# A nanobody against ribonuclease VapC

The starting design is a nanobody (VHH) that sets all three CDR loops against a largely helical face of ribonuclease VapC.

Target sequence: MILADTSVWIDHFRQVDAELRTIIEHDRLLCHPAVVGELALGSLRDRERVITFLAAQRQAFVATHDEVMTMIDRHGIFSMGIGYTDAHLLASILLDRRAALWTKDKRLQAAAEKAGASLHKPAHPRN

Starting binder: QVQLVESGGGVVQPGRSLRLSCAASGFTGIYFWSGWYRQAPGKQRELVASIITGSGRTNYADSVKGRFTISRDNSKNTMYLQMNSLKPEDTAVYYCAKLVFVEFGAETYWGQGTQVTVSS

Structure prediction before any mutation:
């Protein structure tokens, strides 16, 4: 299962991503409520149906606040330029060993590596 | 260009069946929701059945539950509506629709429609 962060979704909205299409079509997409929340704050065309689709996908395990704080301290992933939503995504990946994070944010990639969270590497990355 | 082409409409007697097809071509985006709508004369277009890309979860209007089945064949890029136990109130123009991710959200693409007439 592939958890795509907000950066992946924003890029896809600008230009179709063939890897994201394949993930969706093969039912491999994992959604996190925090990513859905970030997208829902945007100016989305046909917003309700986009949000309904994301809510109907497989949902990531959601860590408690205390679990996220423990993960941040244990792995030393503070001062790396990631946000609280990013930390929640990492915690969800650590809770589910079959899940991998897909992000275009180099800082989040570095934090994932430091925390031992699995990263998805797209077969044909876009510039 | 994205094109959605419906087929399989016609005139049938009550209690009979029809199978509608919607073939998509020229499609390069990601659709995440597909559906069948219908519009009877003098009425607003209404959703009949829908299917979500990936999970394949379906939803049906109450008036067609148990009689209509939506399905798809991704290898042929084709969506179907099996319509059983047809009634005169099912008479309408049937449209296929696909909801596609576009810049900053989604947009609906429509077919031209196929007429279904149920009469004795």
């Amino acid at each position: 299962m592939i958890l795509a962060d907000t950066s992946v979704w924003i890029d896809h909205f600008r230009q179709v991503d063939a890897e994201l299409r394949t993930i969706i079509e093969h039912d491999r997409l994992l959604c996190h409520p925090a990513v859905v929340g970030e997208l829902a704050l945007g100016s989305l065309r046909d917003r309700e149906r986009v949000i309904t689709f994301l809510a109907a996908q497989r949902q990531a395990f959601v860590a408690t606040h205390d679990e996220v704080m423990t993960m941040i301290d244990r792995h030393g992933i503070f001062s790396m330029g990631i946000g609280y939503t990013d930390a929640h995504l990492l915690a969800s990946i650590l809770l589910d060993r079959r899940a991998a994070l897909w992000t275009k944010d180099k800082r989040l990639q570095a934090a994932a590596e430091k925390a031992g969270a699995s990263l998805h590497k797209p077969a044909h990355p876009r510039n | 260009q994205v094109q959605l082409v419906e087929s399989g409409g016609g005139v049938v007697q009550p209690g009979r069946s029809l199978r509608l097809s919607c073939a998509a071509s020229g499609f390069t985006g990601i659709y995440f929701w597909s559906g069948w709508y219908r519009q009877a004369p003098g009425k607003q277009r209404e959703l009949v059945a829908s299917i979500i890309t990936g999970s394949g979860r379906t939803n049906y209007a109450d008036s067609v539950k148990g009689r209509f089945t939506i399905s798809r064949d991704n290898s042929k890029n084709t969506m179907y509506l099996q319509m059983n136990s047809l009634k005169p109130e099912d008479t309408a123009v049937y449209y296929c629709a696909k909801l596609v991710f576009v810049e900053f959200g989604a947009e609906t693409y429509w077919g031209q429609g196929t007429q279904v007439t149920v009469s004795s």

Numbering runs sequentially along each chain, not by an antibody scheme. All structures here are computed, so every effect on binding is a prediction rather than a measurement.

In CDR1, I30 rests against target H12, V16, L20, R21 and I24. In CDR2, I52 and T53 meet target F53, I24 and E25. CDR3 places F101 among target W9, H12, F13, V50 and F53, then pairs its backbone with those of target F13 and R45. Each round compares a variant with the incumbent, the best design so far.

## Round 1: G54Y

G54 in CDR2 grazes target I24, E25 and D27. G54Y yields a binder predicted to grip less firmly than the incumbent. No reliable pose emerges, so we can only infer that a ring fits poorly here.

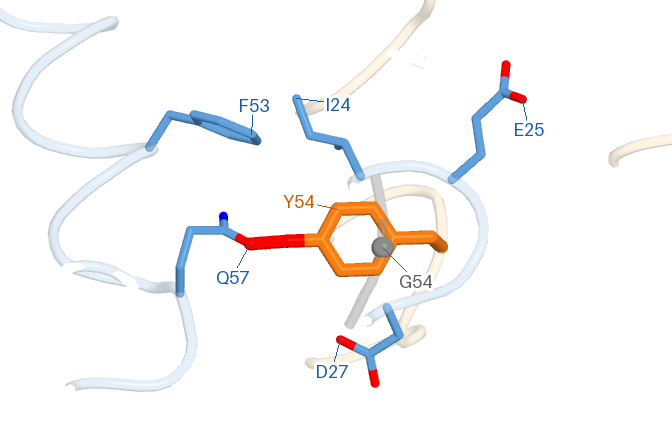
G54Y near target I24, E25 and D27, with the old residue gray, the new one orange and target residues blue. These views use one predicted model apiece and draw its polar contacts as dashes; the text follows the consensus of the predictions, so the two can differ.

## Round 2: W33Y

W33 in CDR1 makes slight contact with target R49. Introduced into the binder, W33Y lowers the predicted affinity. The variant's placement is uncertain, and the contacts do not explain the loss.

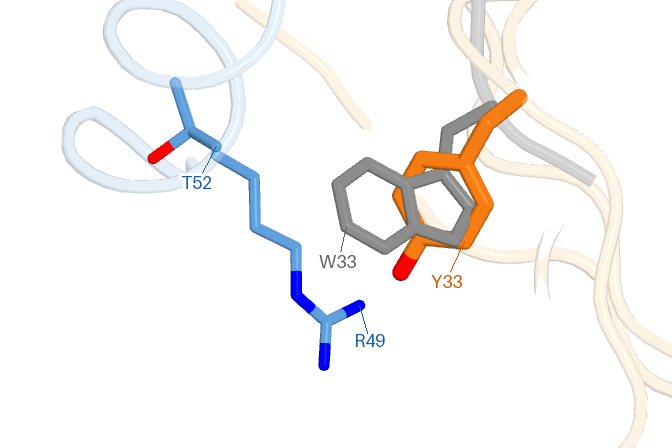
W33Y beside target R49 and T52.

## Round 3: V102P

V102 in CDR3 brushes target F13 and R45. Our model suggests that V102P hinders recognition. There is no dependable pose, but proline restricts the backbone and may distort the loop next to binder F101.

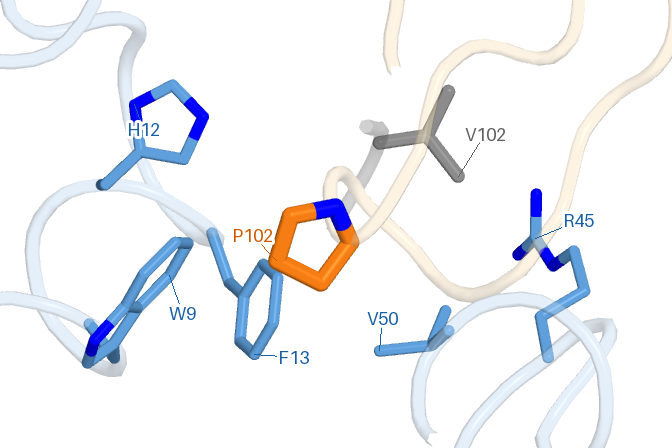
V102P laid onto the earlier pose, with target W9, F13 and R45.

## Round 4: F32I

F32 in CDR1 lies against target R49, V50 and F53. Following F32I, the target is expected to be bound better, and the variant becomes the incumbent. Isoleucine keeps only the F53 contact. A smaller hydrophobic group may sit with less strain, a reminder that more contact need not mean a better fit.

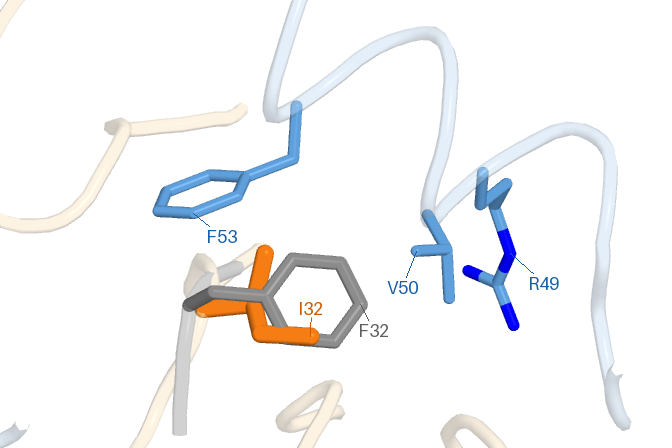
F32I with target R49, V50 and F53.

## Round 5: T28D

T28 in CDR1 hydrogen-bonds through its backbone to target R21. T28D yields a binder with a firmer predicted grip, and the change is kept. Aspartate only skims target V16 and R21, but its negative charge plausibly attracts the arginine.

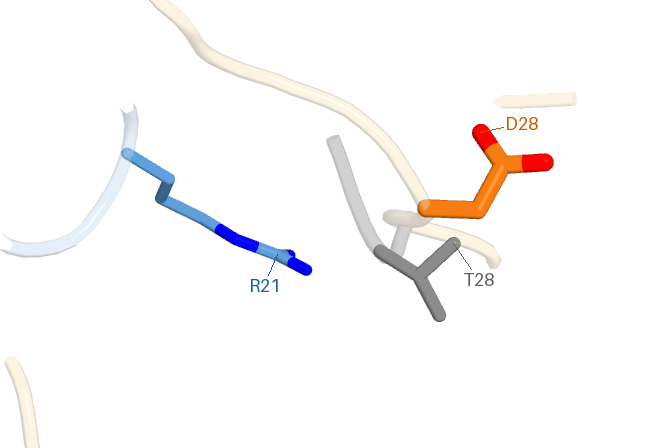
T28D beside target R21.

## Round 6: F104G

F104 in CDR3 forms main-chain hydrogen bonds with target F13 and R45. F104G improves the computed affinity and is carried forward. Glycine makes the same bonds, so they do not require the ring. Its flexibility and lack of bulk may let the loop pair more comfortably.

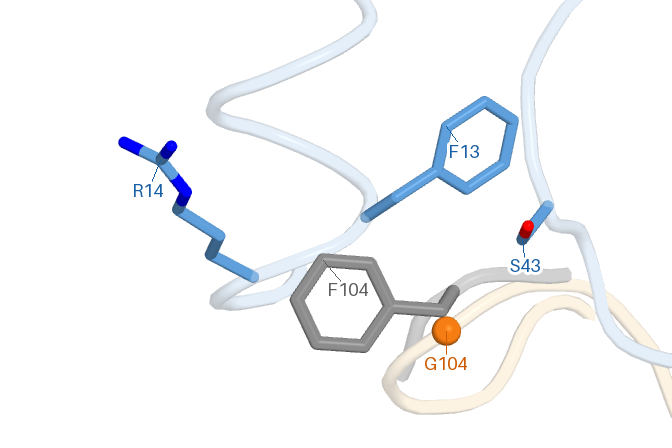
F104G with target F13, R14 and S43.

## Round 7: I30S

I30 in CDR1 contacts target H12, V16, R21 and I24. Our model suggests that I30S enhances recognition, giving a new incumbent.

The S30 backbone hydrogen-bonds to target R21, and binder I32 moves onto target R21, I24 and E25. Binder I32 and I52 both leave target F53, and a salt bridge that binder D28 could make with R21 is lost. The smaller residue probably lets CDR1 settle differently along the helix.

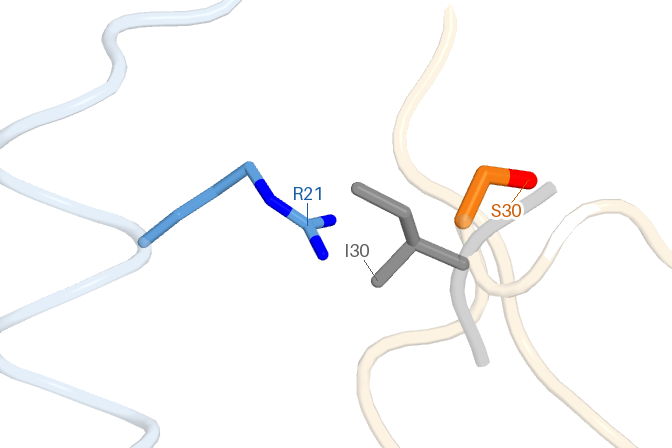
I30S near target R21, with the old binder laid onto the new pose.

## Round 8: G105E

G105 in CDR3 lightly touches target F13, L44, R45 and V50. Following G105E, predicted binding is far worse than the incumbent's. No trustworthy pose results. Despite the nearby arginine, this partly hydrophobic spot may have no room for glutamate.

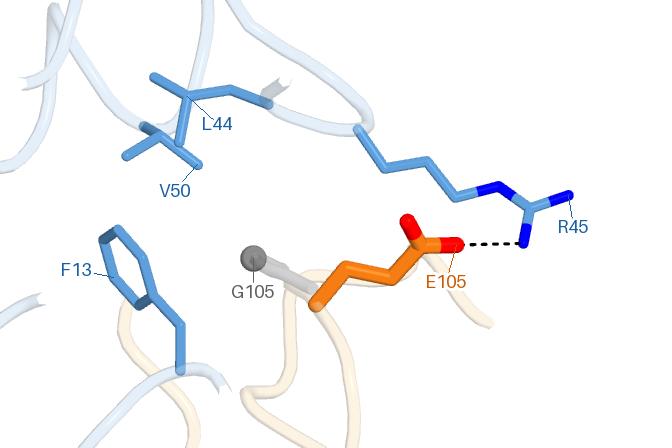
G105E among target F13, L44, R45 and V50.

## Round 9: T108A

T108 in CDR3 hydrogen-bonds to target D46 through both backbone and side chain, and leans on target R49. T108A yields a binder expected to hold less firmly. Alanine scarcely reaches either residue, and binder L99 trades target R49 for F53. The missing hydrogen bonds are the likely cost.

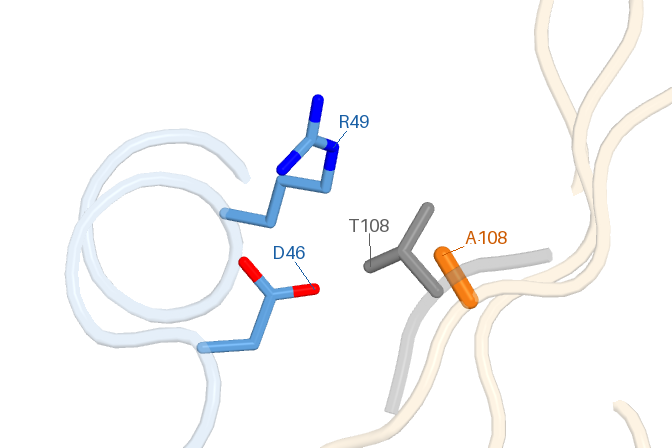
T108A with target D46 and R49.

## Round 10: L99W

L99 in CDR3 rests on target R49. With L99W, the predicted affinity is severely compromised. Tryptophan still meets R49, but binder S30 loses its bond to target R21, and binder I32 loses target E25. The extra bulk may disturb the seating of CDR1.

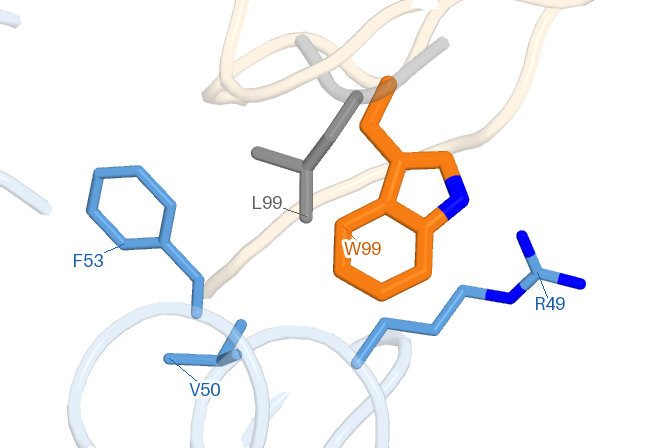
L99W with target R49, V50 and F53.

## Round 11: S55G

S55 in CDR2 shares a main-chain hydrogen bond with target E25. Our model suggests that S55G impairs recognition. The bond survives, although binder I32 parts from target R21. Glycine may loosen a turn that serine helps to steady.

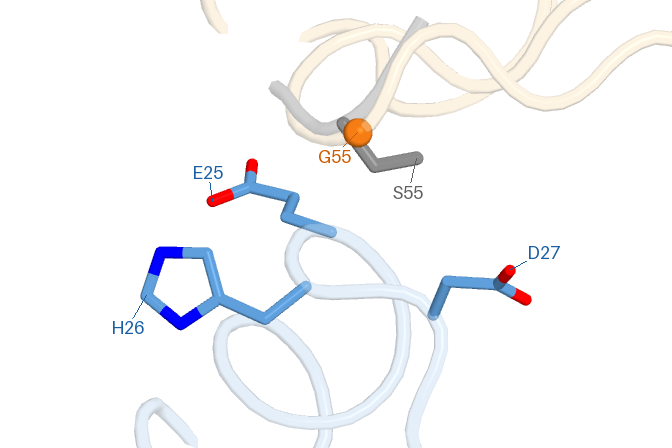
S55G near target E25, H26 and D27.

## Round 12: A106W

A106 in CDR3 pairs its backbone with that of target R45. Following A106W, the target is expected to be bound much more weakly. The binder cannot be placed with confidence, and the indole is probably too large for this close approach.

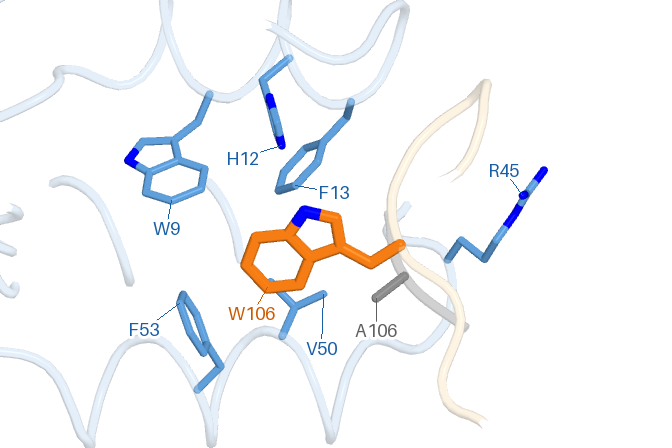
A106W with target F13, R45, V50 and F53.

## Round 13: T108M

Binder T108, which bonds to target D46 and touches R49, now becomes methionine. T108M yields a weaker modelled grip than the incumbent's. The R49 contact remains, but the D46 bonds vanish and binder S30 and I32 lose their contacts with target R21. As with alanine, the absent hydroxyl seems to matter.

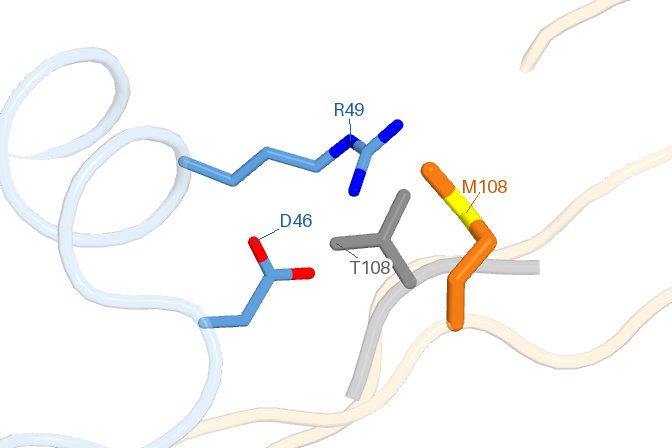
T108M with target D46 and R49.

## Round 14: G104I

Binder G104 makes main-chain bonds with target F13 and R45. Introducing G104I sharply reduces the computed affinity. No convincing pose is found. Glycine outranks both phenylalanine and isoleucine here, which suggests that the loop needs a shape that side chains hinder, especially one branched next to the backbone.

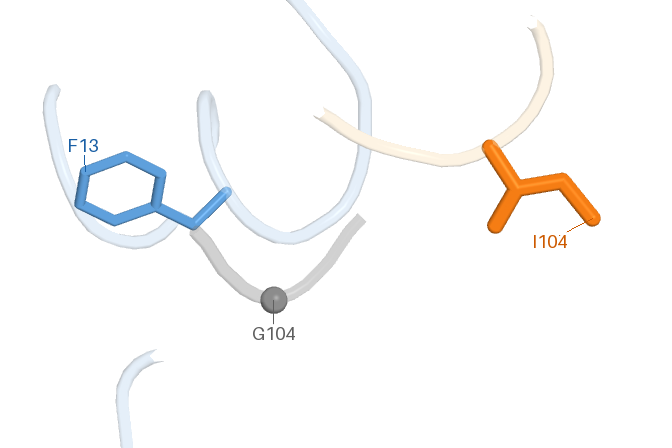
G104I laid onto the earlier pose, beside target F13.

## Round 15: N59D

N59 in CDR2 has only glancing contact with target A56. Our model suggests that N59D greatly hinders recognition. Aspartate finds no lasting partner. Binder S30 loses its bond to target R21, while binder I32 leaves target R21 and I24 for F53. The local contacts do not explain so large an effect.

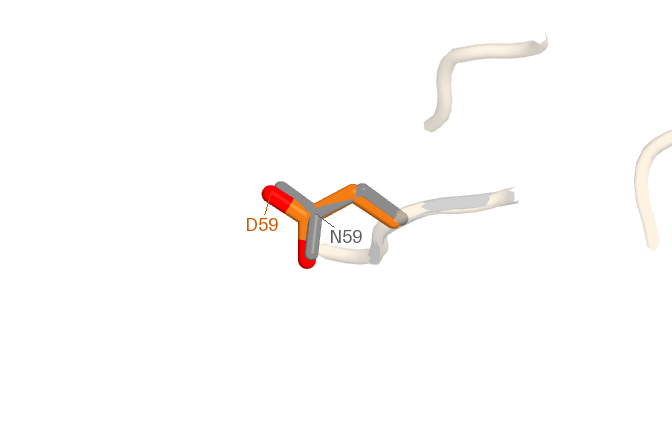
N59D with the old binder laid onto the new pose and no target residue close enough to draw.

## Round 16: A106L

Binder A106, the backbone partner of target R45, now becomes leucine. Following A106L, predicted binding falls far below the incumbent's. The leucine backbone still bonds to R45, but binder L99 loses target R49, and binder I32 exchanges target I24 and E25 for F53. New contacts from binder F101 and G105 do not compensate. Together with A106W, this points to a size limit.

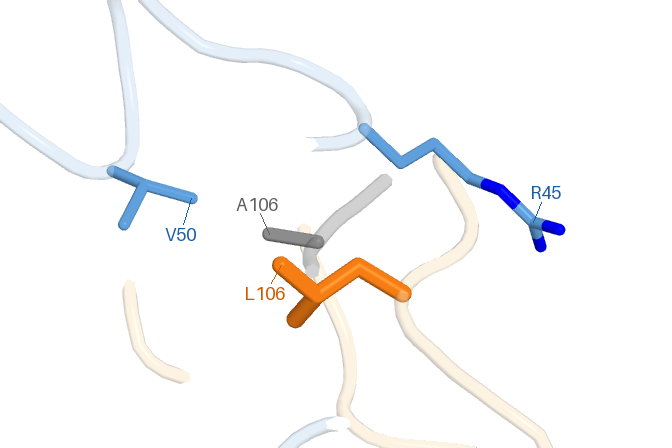
A106L with target R45 and V50.

## Round 17: G105Q

Binder G105 sits just within reach of target F13, L44, R45 and V50. G105Q yields a binder predicted to grip far less firmly. Glutamine hydrogen-bonds to R45, but the pose shifts: binder S30 loses its bond to target R21, and binder I32 moves to target F53. Since neutral glutamine and charged glutamate both fare badly, size is a likelier cause than charge.

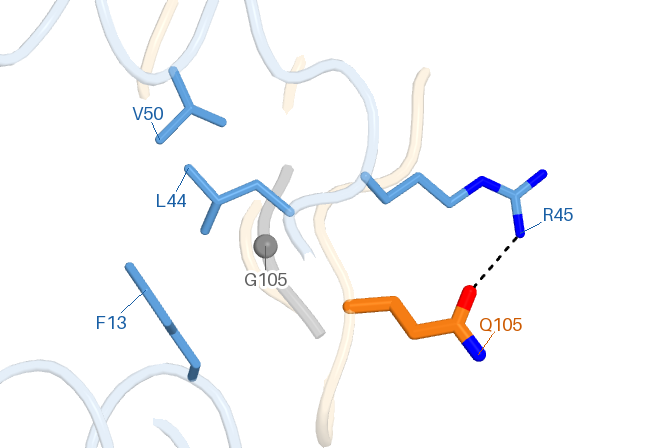
G105Q among target F13, L44, R45 and V50.

## The final design

The best of the series is the round 7 variant, carrying T28D, I30S, F32I and F104G. It is predicted to bind far better than the start, with a confidently modelled interface.

Final binder: QVQLVESGGGVVQPGRSLRLSCAASGFDGSYIWSGWYRQAPGKQRELVASIITGSGRTNYADSVKGRFTISRDNSKNTMYLQMNSLKPEDTAVYYCAKLVFVEGGAETYWGQGTQVTVSS

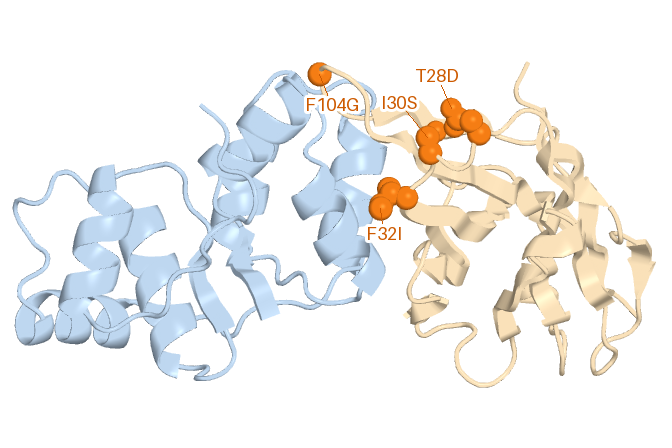
The final complex, with the target pale blue, the binder pale orange and side chains that differ from the start as orange spheres.

## What VapC wants from a binder

The predictions favor a CDR3 that lies close to the target. Aromatic F101, never varied here, sits among target W9, H12, F13, I24 and F53. Glycines at binder 104 and 105 and alanine at 106 suit the stretch that pairs with target F13 and R45. Binder T108 offers a hydroxyl to target D46 and joins the medium-sized L99 against target R49.

Along the target helix bearing R21, I24 and E25, the predictions favor aspartate at binder 28, a small serine at 30 and isoleucine rather than phenylalanine at 32. They also favor keeping binder W33, which ends up against target F53, along with G54, S55 and N59.

The changes to avoid most are added bulk at binder 99 and 104 to 106, and aspartate at 59. Proline at 102 and loss of the hydroxyl at 108 also carry a predicted cost.